# Antibody variants against a DUF4365 domain-containing protein

The target is a DUF4365 domain-containing protein from Nitrospiraceae.

Target sequence: MRSHTTHPLAAYSPDPALALRREMLVTSLFKYVAEIQEIEDGYAFKFRRSELLILRIADYIVFEDQHSPQLMFVLVSEPNDGVVWLQVRGSESEKEHIRTAYMPHKMCARPPA

Starting antibody Fv, each chain numbered sequentially: VH: QVQLQESGPGLVKPSETLSLTCTVSGFSITGSKLHWVRQAPGKGLEWLGVINYKGLALYNTPFTSRLTISVDTSKNQFSLKLSSVTAADTAVYYCARSRNSDGLHWGQGTLVTVSS VL: EIVLTQSPDFQSVTPKEKVTITCRASQSIFDSLHWYQQKPDQSPKLLIKHASTLQSGIPSRFSGSGSGTDFTLTINSLEAEDAATYYCQQSLDLPYTFGQGTKLEIK

Predicted structure:
């Protein structure tokens, strides 16, 4: 029976400098999250619509593509000047690590209306 | 009220190790990032490095071989050691704090002179 | 590393006039730029975070604007106590970097 090694996004890295850099990058962007929704294979993080935030989310995806290749990152821009989402998706075992890594202590995921 | 206060020797001989301590009061260091920044007399500001409360540190590239930043959560302190100093390391040294990359809140600063 | 270039390096200004200081980043830093005031023999003081958010206790004559690569600190109706050196600083990526400073004097 093989065991899976799970790499928490913010909590662990073999390189301490990378771990600190990721932590600072995550906290600097995710402070703008207004709402979190649970989805089947991860979490969707809601941002207000802003050209600057859209570009910053894309820049963050470039970073994580290099450092969290096991996860899927999806930028969603809703129509008609709607809200913006970053979805972080993974396996069932990764979903709890996503929750732990990205959620502020006081914020809970909300189901879709 | 958040306060940061640097302390340590004001005079260090060349080739020796510069050692400073920052004492923190008025906030929990959990959830803060703790920075060292220096300013040579009449010059601009130079960021040296950062540490979190778990002891994970990152240093500015020119200092990676000489600089160690550490934290002691039981004393609400973090510290700087800079080895093999020269006159170019003469500066005012500041400790500073940030949360969520929201800019820096600074201590009072302490002048360290490297001279024989 | 992200380079911040301030302009001007030095400015002598008559009281009650408007002062504009600029900061240009070598790449987009979105709104991750902060402004500090440093008076002689004092530590820097945070004036504005995230390009435009004025800090508590800072006079309303100070304001910040900009995004991306071009940022401006404005002082409306300059007062004598505003004589200082002003620095911009980016927090998008490590290492954090500062502009070279703008020294402001009162005529």
């Amino acid at each position: 029976m093989r065991s899976h090694t799970t790499h928490p996004l913010a909590a662990y890295s073999p390189d301490p400098a990378l771990a600190l850099r990721r932590e600072m990058l995550v906290t600097s962007l995710f402070k703008y999250v207004a709402e979190i929704q649970e989805i089947e294979d991860g979490y969707a993080f809601k941002f207000r619509r802003s050209e600057l935030l859209i570009l910053r989310i894309a820049d963050y995806i470039v970073f994580e593509d290099q450092h969290s290749p096991q996860l899927m990152f999806v930028l969603v821009s809703e129509p008609n000047d709607g809200v913006v989402w970053l979805q972080v998706r993974g396996s069932e075992s990764e979903k709890e690590h996503i929750r732990t890594a990205y959620m502020p202590h006081k914020m809970c995921a909300r189901p879709p209306a | 009220q958040v306060q940061l206060q640097e302390s340590g020797p004001g005079l260090v001989k060349p080739s020796e190790t510069l050692s400073l301590t920052c004492t923190v009061s008025g906030f929990s260091i959990t959830g803060s990032k703790l920075h060292w920044v220096r300013q040579a007399p009449g010059k601009g500001l130079e960021w040296l490095g950062v540490i979190n409360y778990k002891g994970l540190a990152l240093y500015n590239t020119p200092f990676t071989s000489r600089l160690t930043i550490s934290v002691d959560t039981s004393k609400n302190q973090f510290s700087l050691k800079l080895s093999s100093v020269t006159a170019a390391d003469t500066a005012v040294y500041y400790c500073a704090r940030s949360r969520n990359s929201d800019g820096l809140h600074w201590g009072q600063g302490t002048l360290v002179t490297v001279s024989s | 590393e992200i380079v911040l270039t301030q302009s001007p390096d030095f400015q002598s200004v008559t009281p009650k006039e408007k002062v504009t200081i600029t900061c240009r980043a070598s790449q987009s830093i979105f709104d991750s730029l902060h402004w500090y005031q440093q008076k002689p023999d004092q530590s820097p003081k945070l004036l504005i975070k995230h390009a435009s958010t004025l800090q508590s206790g800072i006079p309303s004559r100070f304001s910040g604007s900009g995004s991306g690569t071009d940022f401006t600190l404005t002082i409306n109706s300059l007062e004598a106590e505003d004589a200082a050196t002003y620095y911009c600083q980016q927090s998008l990526d490590l290492p954090y970097t500062f502009g070279q400073g703008t020294k402001l004097e009162i005529k």

The structures and every verdict on binding come from predictions of the interface, not from measurements.

## Mutant 1: L:D93->E

L:D93->E lengthens an acidic side chain in CDR-L3 by one methylene (L: and H: mark the antibody's light and heavy chains, and target residues have no prefix). The aspartate forms a salt bridge with R21, on a target helix.

Computed binding goes down sharply, so the starting design remains the current lead. The mutant cannot be placed on the target with confidence. Since the charge is unchanged, the salt bridge probably depends on the shorter reach of aspartate.

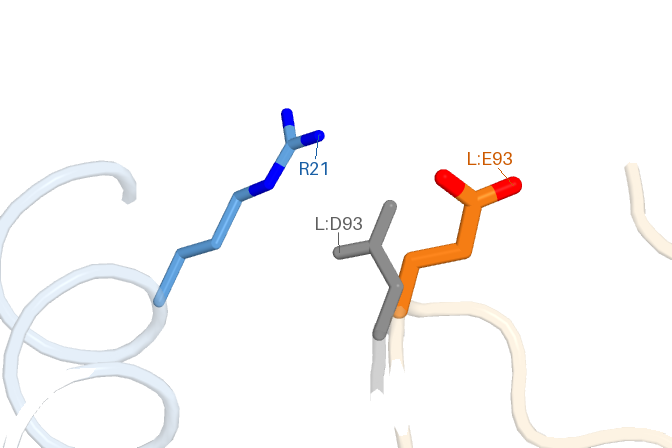
L:D93->E beside R21, with the old side chain in gray, the new one in orange and the target residue in blue. Only one of the repeated predictions is pictured each time, with dashes for its possible hydrogen bonds; a bond that most other predictions lack is treated as absent in the text.

## Mutant 2: L:L94->E

One position along the loop, L:L94->E puts a carboxylate where leucine rests against the target's M24.

The modelled interface deteriorates badly, and no reliable binding mode emerges. A likely reason is that methionine offers a charged group nothing to compensate for the water it must shed.

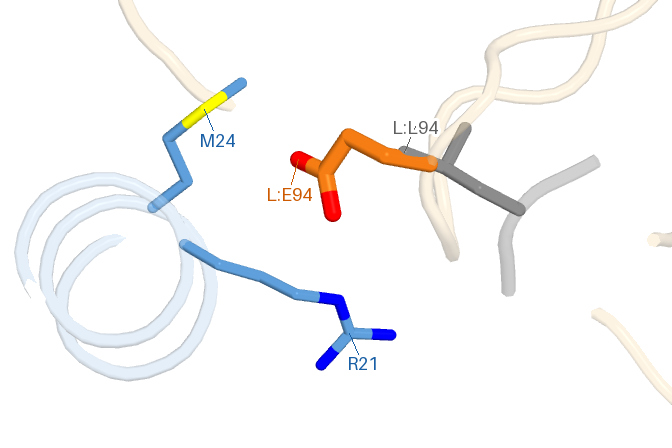
L:L94->E, shown with target residues R21 and M24.

## Mutant 3: L:Y96->K

L:Y96, also in CDR-L3, lies against the same M24. L:Y96->K exchanges its ring for a flexible, positively charged chain.

The calculation strongly disfavors the edit. The complex is too uncertain for contacts to be read, but methionine generally sits well against aromatic rings, and lysine presumably cannot supply that broad surface.

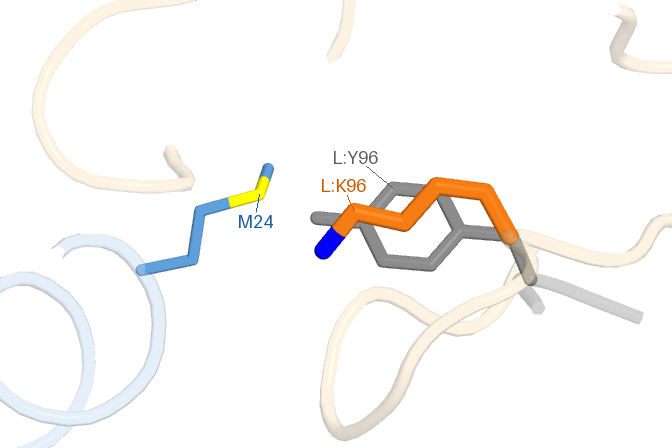
L:Y96->K next to the target's M24.

## Mutant 4: L:Y96->N

L:Y96->N replaces the same tyrosine, M24's aromatic neighbor, with a small neutral amide.

Again the predicted effect is strongly negative, with no dependable placement of the antibody. Because both a charged and a neutral replacement do poorly, loss of the ring is a better common explanation than charge alone.

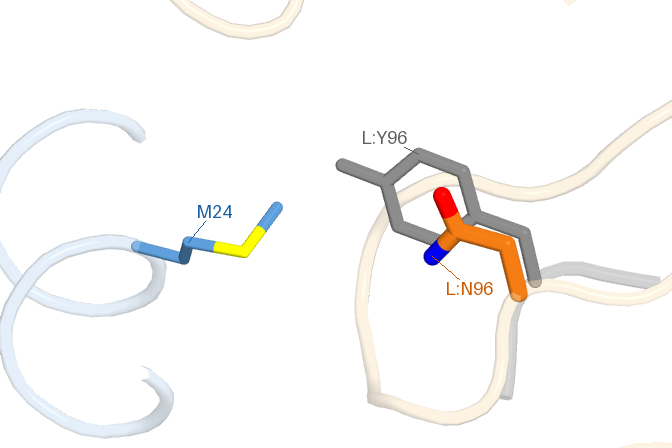
L:Y96->N next to the target's M24.

## Mutant 5: H:V50->L

In CDR-H2, H:V50 only grazes the target's L20 and M24. H:V50->L adds a carbon and moves the branch point away from the backbone.

Computed binding drops steeply, and the model settles on no convincing arrangement. Valine's light contact need not mean there is spare room: leucine may crowd the target or neighboring antibody residues.

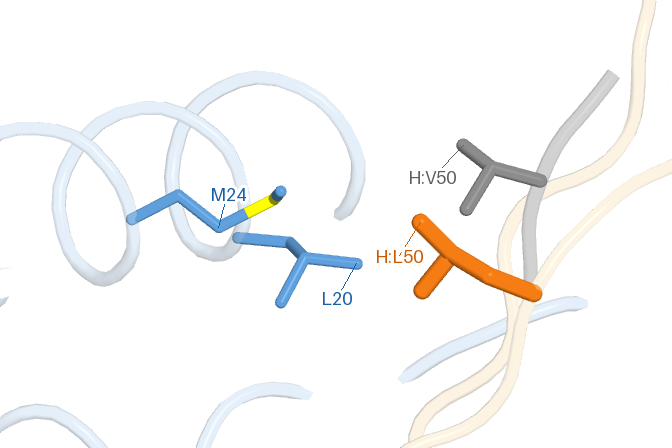
H:V50->L with target residues L20 and M24.

## Mutant 6: H:V50->I

H:V50->I also enlarges the valine near the target's L20 and M24, but retains its beta branch.

The modelled interface deteriorates, though less than with leucine, and the starting design stays the current lead. There is again no trustworthy geometry to inspect. Keeping the branch may soften the penalty, while the extra carbon still appears unwelcome.

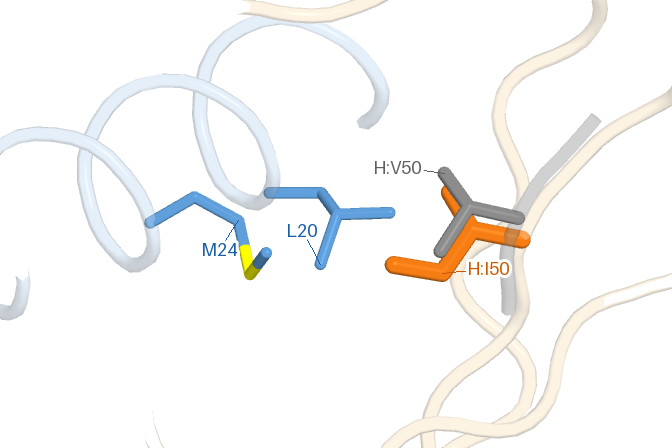
H:V50->I with target residues L20 and M24.

## Mutant 7: L:F30->L

L:F30, in CDR-L1, lies across a helical patch made of the target's L55, R56 and D59. L:F30->L keeps the position hydrophobic but removes the ring.

The predicted effect is negative, and the antibody's position becomes uncertain. Leucine probably cannot cover the patch as a flat phenyl ring does, particularly along the arginine side chain.

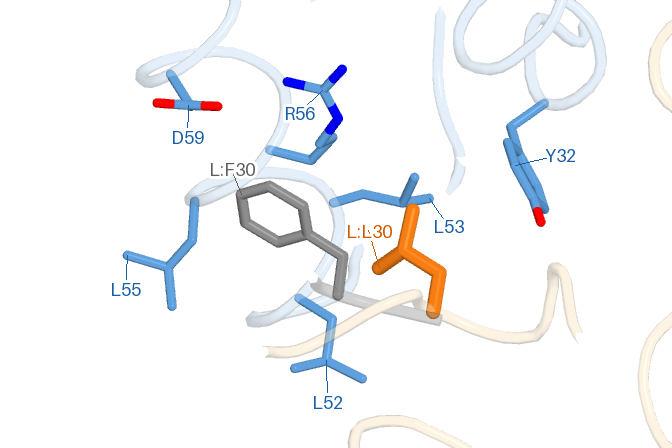
L:F30->L with target residues Y32, L52, L53, L55, R56 and D59.

## Mutant 8: H:L56->N

H:L56->N replaces a CDR-H2 leucine that leans on the target's P16 with a polar residue of similar shape.

Computed binding goes up, and this mutant becomes the current lead. The asparagine only brushes P16 and L20, so direct contacts do not explain the gain. An amide may simply suit a partly exposed loop position better.

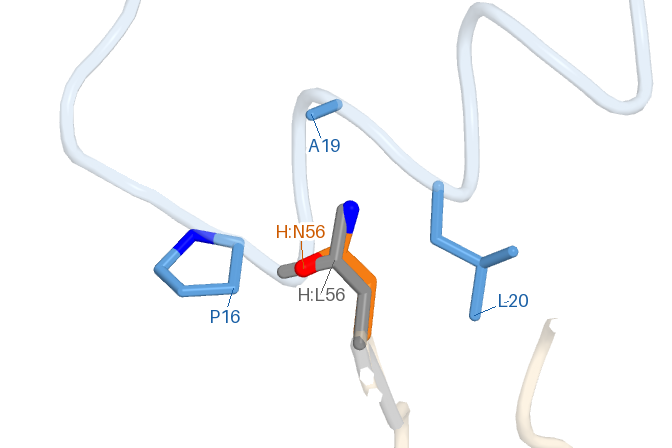
H:L56->N near target residues P16, A19 and L20.

## Mutant 9: H:N100->G

With H:N56 carried forward, H:N100->G removes the side chain of a CDR-H3 residue that sits against the target's K31.

This edit is disfavored by the calculation and is not kept. Glycine loses the packing with K31 and makes only a glancing contact with T27. The missing surface, perhaps together with a more flexible loop, could account for the decline.

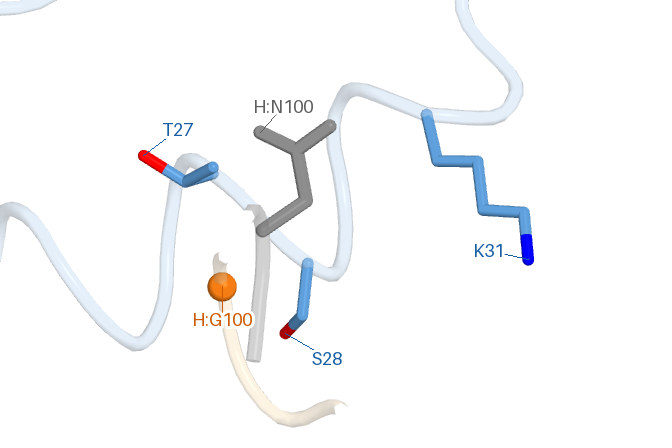
H:N100->G with target residues T27, S28 and K31.

## Mutant 10: L:F30->S

L:F30->S puts a small hydroxyl side chain in place of the ring that covers the target's L55, R56 and D59.

The modelled interface deteriorates severely, leaving no well-defined complex. Serine has neither the area nor the nonpolar character of phenylalanine, so it likely leaves most of the patch uncovered.

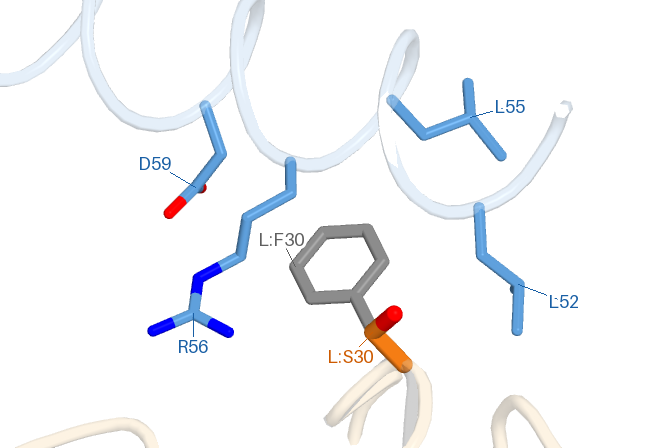
L:F30->S, with the variant laid onto the earlier design's pose beside target residues L52, L55, R56 and D59.

## Mutant 11: L:S32->T

L:S32->T adds a methyl group in CDR-L1. The serine hydrogen-bonds to the target's R56 in the starting design, but hardly reaches it in the current lead.

The predicted effect is large and positive, and the current lead now carries both H:N56 and L:T32. Threonine's contact with R56 is just as marginal, so the contacts offer no explanation. Its beta branch might steady the loop that presents L:F30.

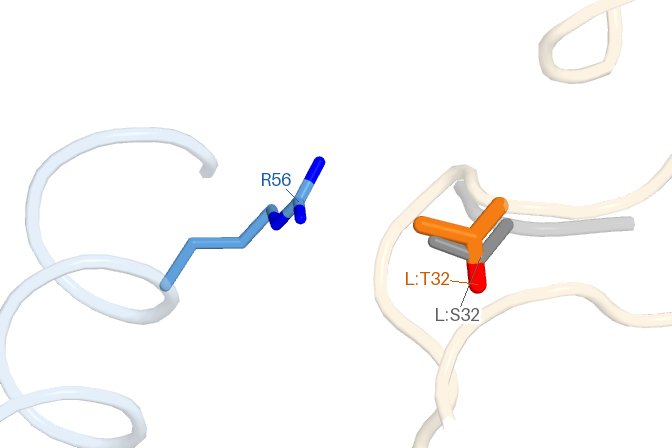
L:S32->T beside the target's R56.

## Mutant 12: L:F30->L

L:F30->L is now made alongside H:N56 and L:T32. In this background the phenylalanine still spans the target's L55, R56 and D59.

Computed binding falls far below that of the current lead. The antibody shifts, and the leucine meets Y32, L52 and L53 instead. H:L58 gains contact with L20 and R21, and L:S28 takes over from L:D31 against L52, while H:N100 loses both its packing and its backbone hydrogen bond with K31. The ring seems to help hold the whole antibody in register.

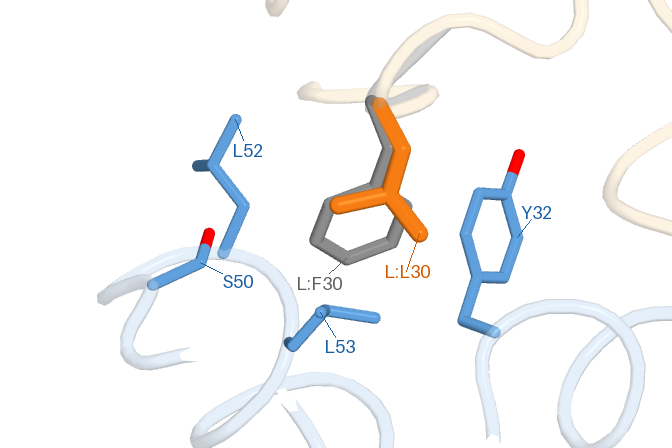
L:F30->L, with the old binder laid onto the new pose beside target residues Y32, S50, L52 and L53.

## Mutant 13: L:L94->T

L:L94->T swaps the CDR-L3 leucine that rests on the target's M24 for a smaller, beta-branched residue with a hydroxyl.

The modelled interface improves, and L:T94 joins the current lead. Threonine preserves the M24 contact, and new packing appears elsewhere: H:L58 with R21, L:F30 with L52, and L:D93 with L25. A compact side chain may let its neighbors settle closer, without the charge that glutamate brings to this position.

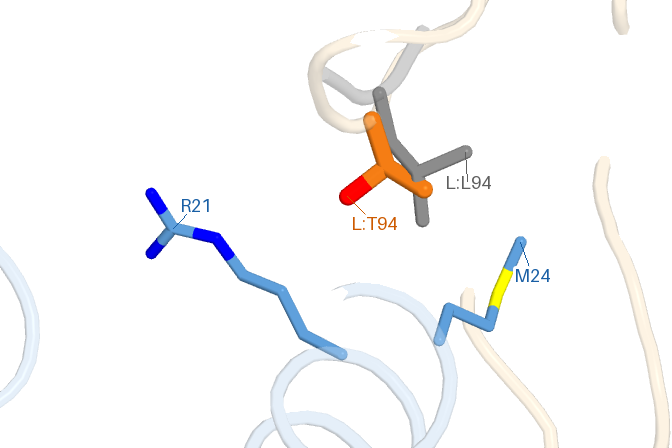
L:L94->T with target residues R21 and M24.

## Mutant 14: L:F30->S

L:F30->S is applied to the updated lead, whose phenylalanine reaches the target's L52 as well as L55, R56 and D59.

The calculation disfavors it heavily. Serine retains only the contact with R56, and although H:N100 picks up T27, this apparently does little to replace the surface the ring covered.

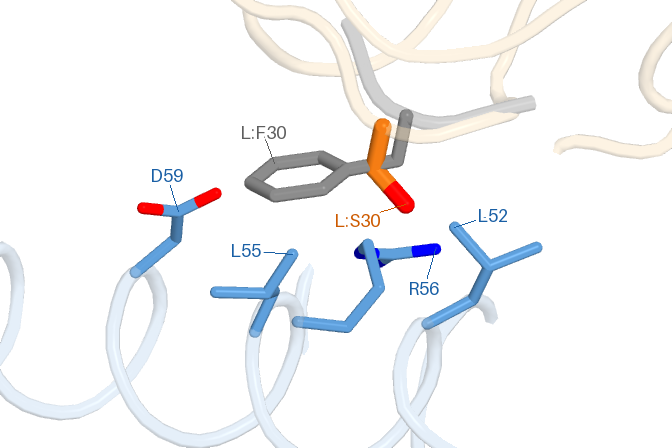
L:F30->S with target residues L52, L55, R56 and D59.

## Mutant 15: L:F30->I

L:F30->I places a beta-branched hydrophobic residue where the ring meets the target's L52, L55, R56 and D59.

Computed binding goes down by a wide margin, and the current lead stands. The antibody moves on the target, bringing isoleucine against Y32, L53 and R56. L:D31 and L:T32 both hydrogen-bond to Y32, with L:D31 also packing against it. Meanwhile H:K33 leaves M24, and H:N100 gives up its backbone hydrogen bond and packing with K31. As with leucine, hydrophobicity alone seems insufficient to preserve the binding mode.

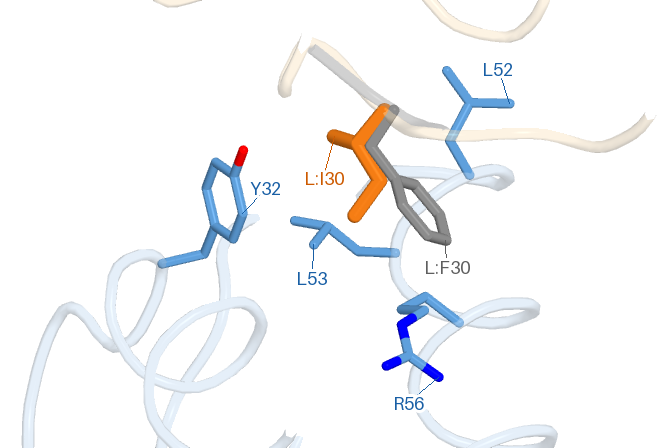
L:F30->I, with the old binder laid onto the new pose beside target residues Y32, L52, L53 and R56.

## What this target wants from a binder

The best-ranked design in the series is mutant 13, which combines H:L56->N, L:S32->T and L:L94->T. Its interface is modelled with confidence, and its predicted binding is far better than that of the start.

Final sequence: VH: QVQLQESGPGLVKPSETLSLTCTVSGFSITGSKLHWVRQAPGKGLEWLGVINYKGNALYNTPFTSRLTISVDTSKNQFSLKLSSVTAADTAVYYCARSRNSDGLHWGQGTLVTVSS VL: EIVLTQSPDFQSVTPKEKVTITCRASQSIFDTLHWYQQKPDQSPKLLIKHASTLQSGIPSRFSGSGSGTDFTLTINSLEAEDAATYYCQQSLDTPYTFGQGTKLEIK

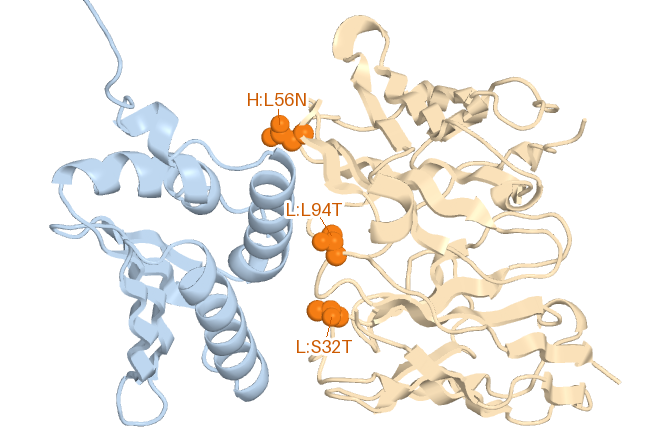
The whole final complex, with the target in pale blue, the binder in pale orange and the side chains that differ from the start as orange spheres.

The predictions favor an aromatic ring at L:30, spread over the target's L52, L55, R56 and D59, with L:D31 and the framework residue L:S67 also meeting L52. Phenylalanine outranks leucine, isoleucine and serine in every comparison made.

Around the target's M24, they favor a close fit: tyrosine at L:96, compact and neutral threonine at L:94, and valine at H:50. Nearby, H:K33 lies along L20, E23 and M24 and forms a salt bridge with E23, which also hydrogen-bonds to H:N52, though neither antibody position is tested by an edit.

The target's basic residues R21 and K31 have acidic or polar partners in the model. R21 pairs with L:D93, where aspartate is much preferred to glutamate. K31 is held by H:N100, which outranks glycine, along with an untested salt bridge from H:D102 and hydrogen bond from L:H50. Asparagine at H:56 and threonine at L:32 are also favored, despite their modest direct contact.

For predicted binding, the things to avoid are charge at L:94 or L:96, loss of the ring at L:30 or L:96, extra bulk at H:50, a longer acid at L:93 and glycine at H:100.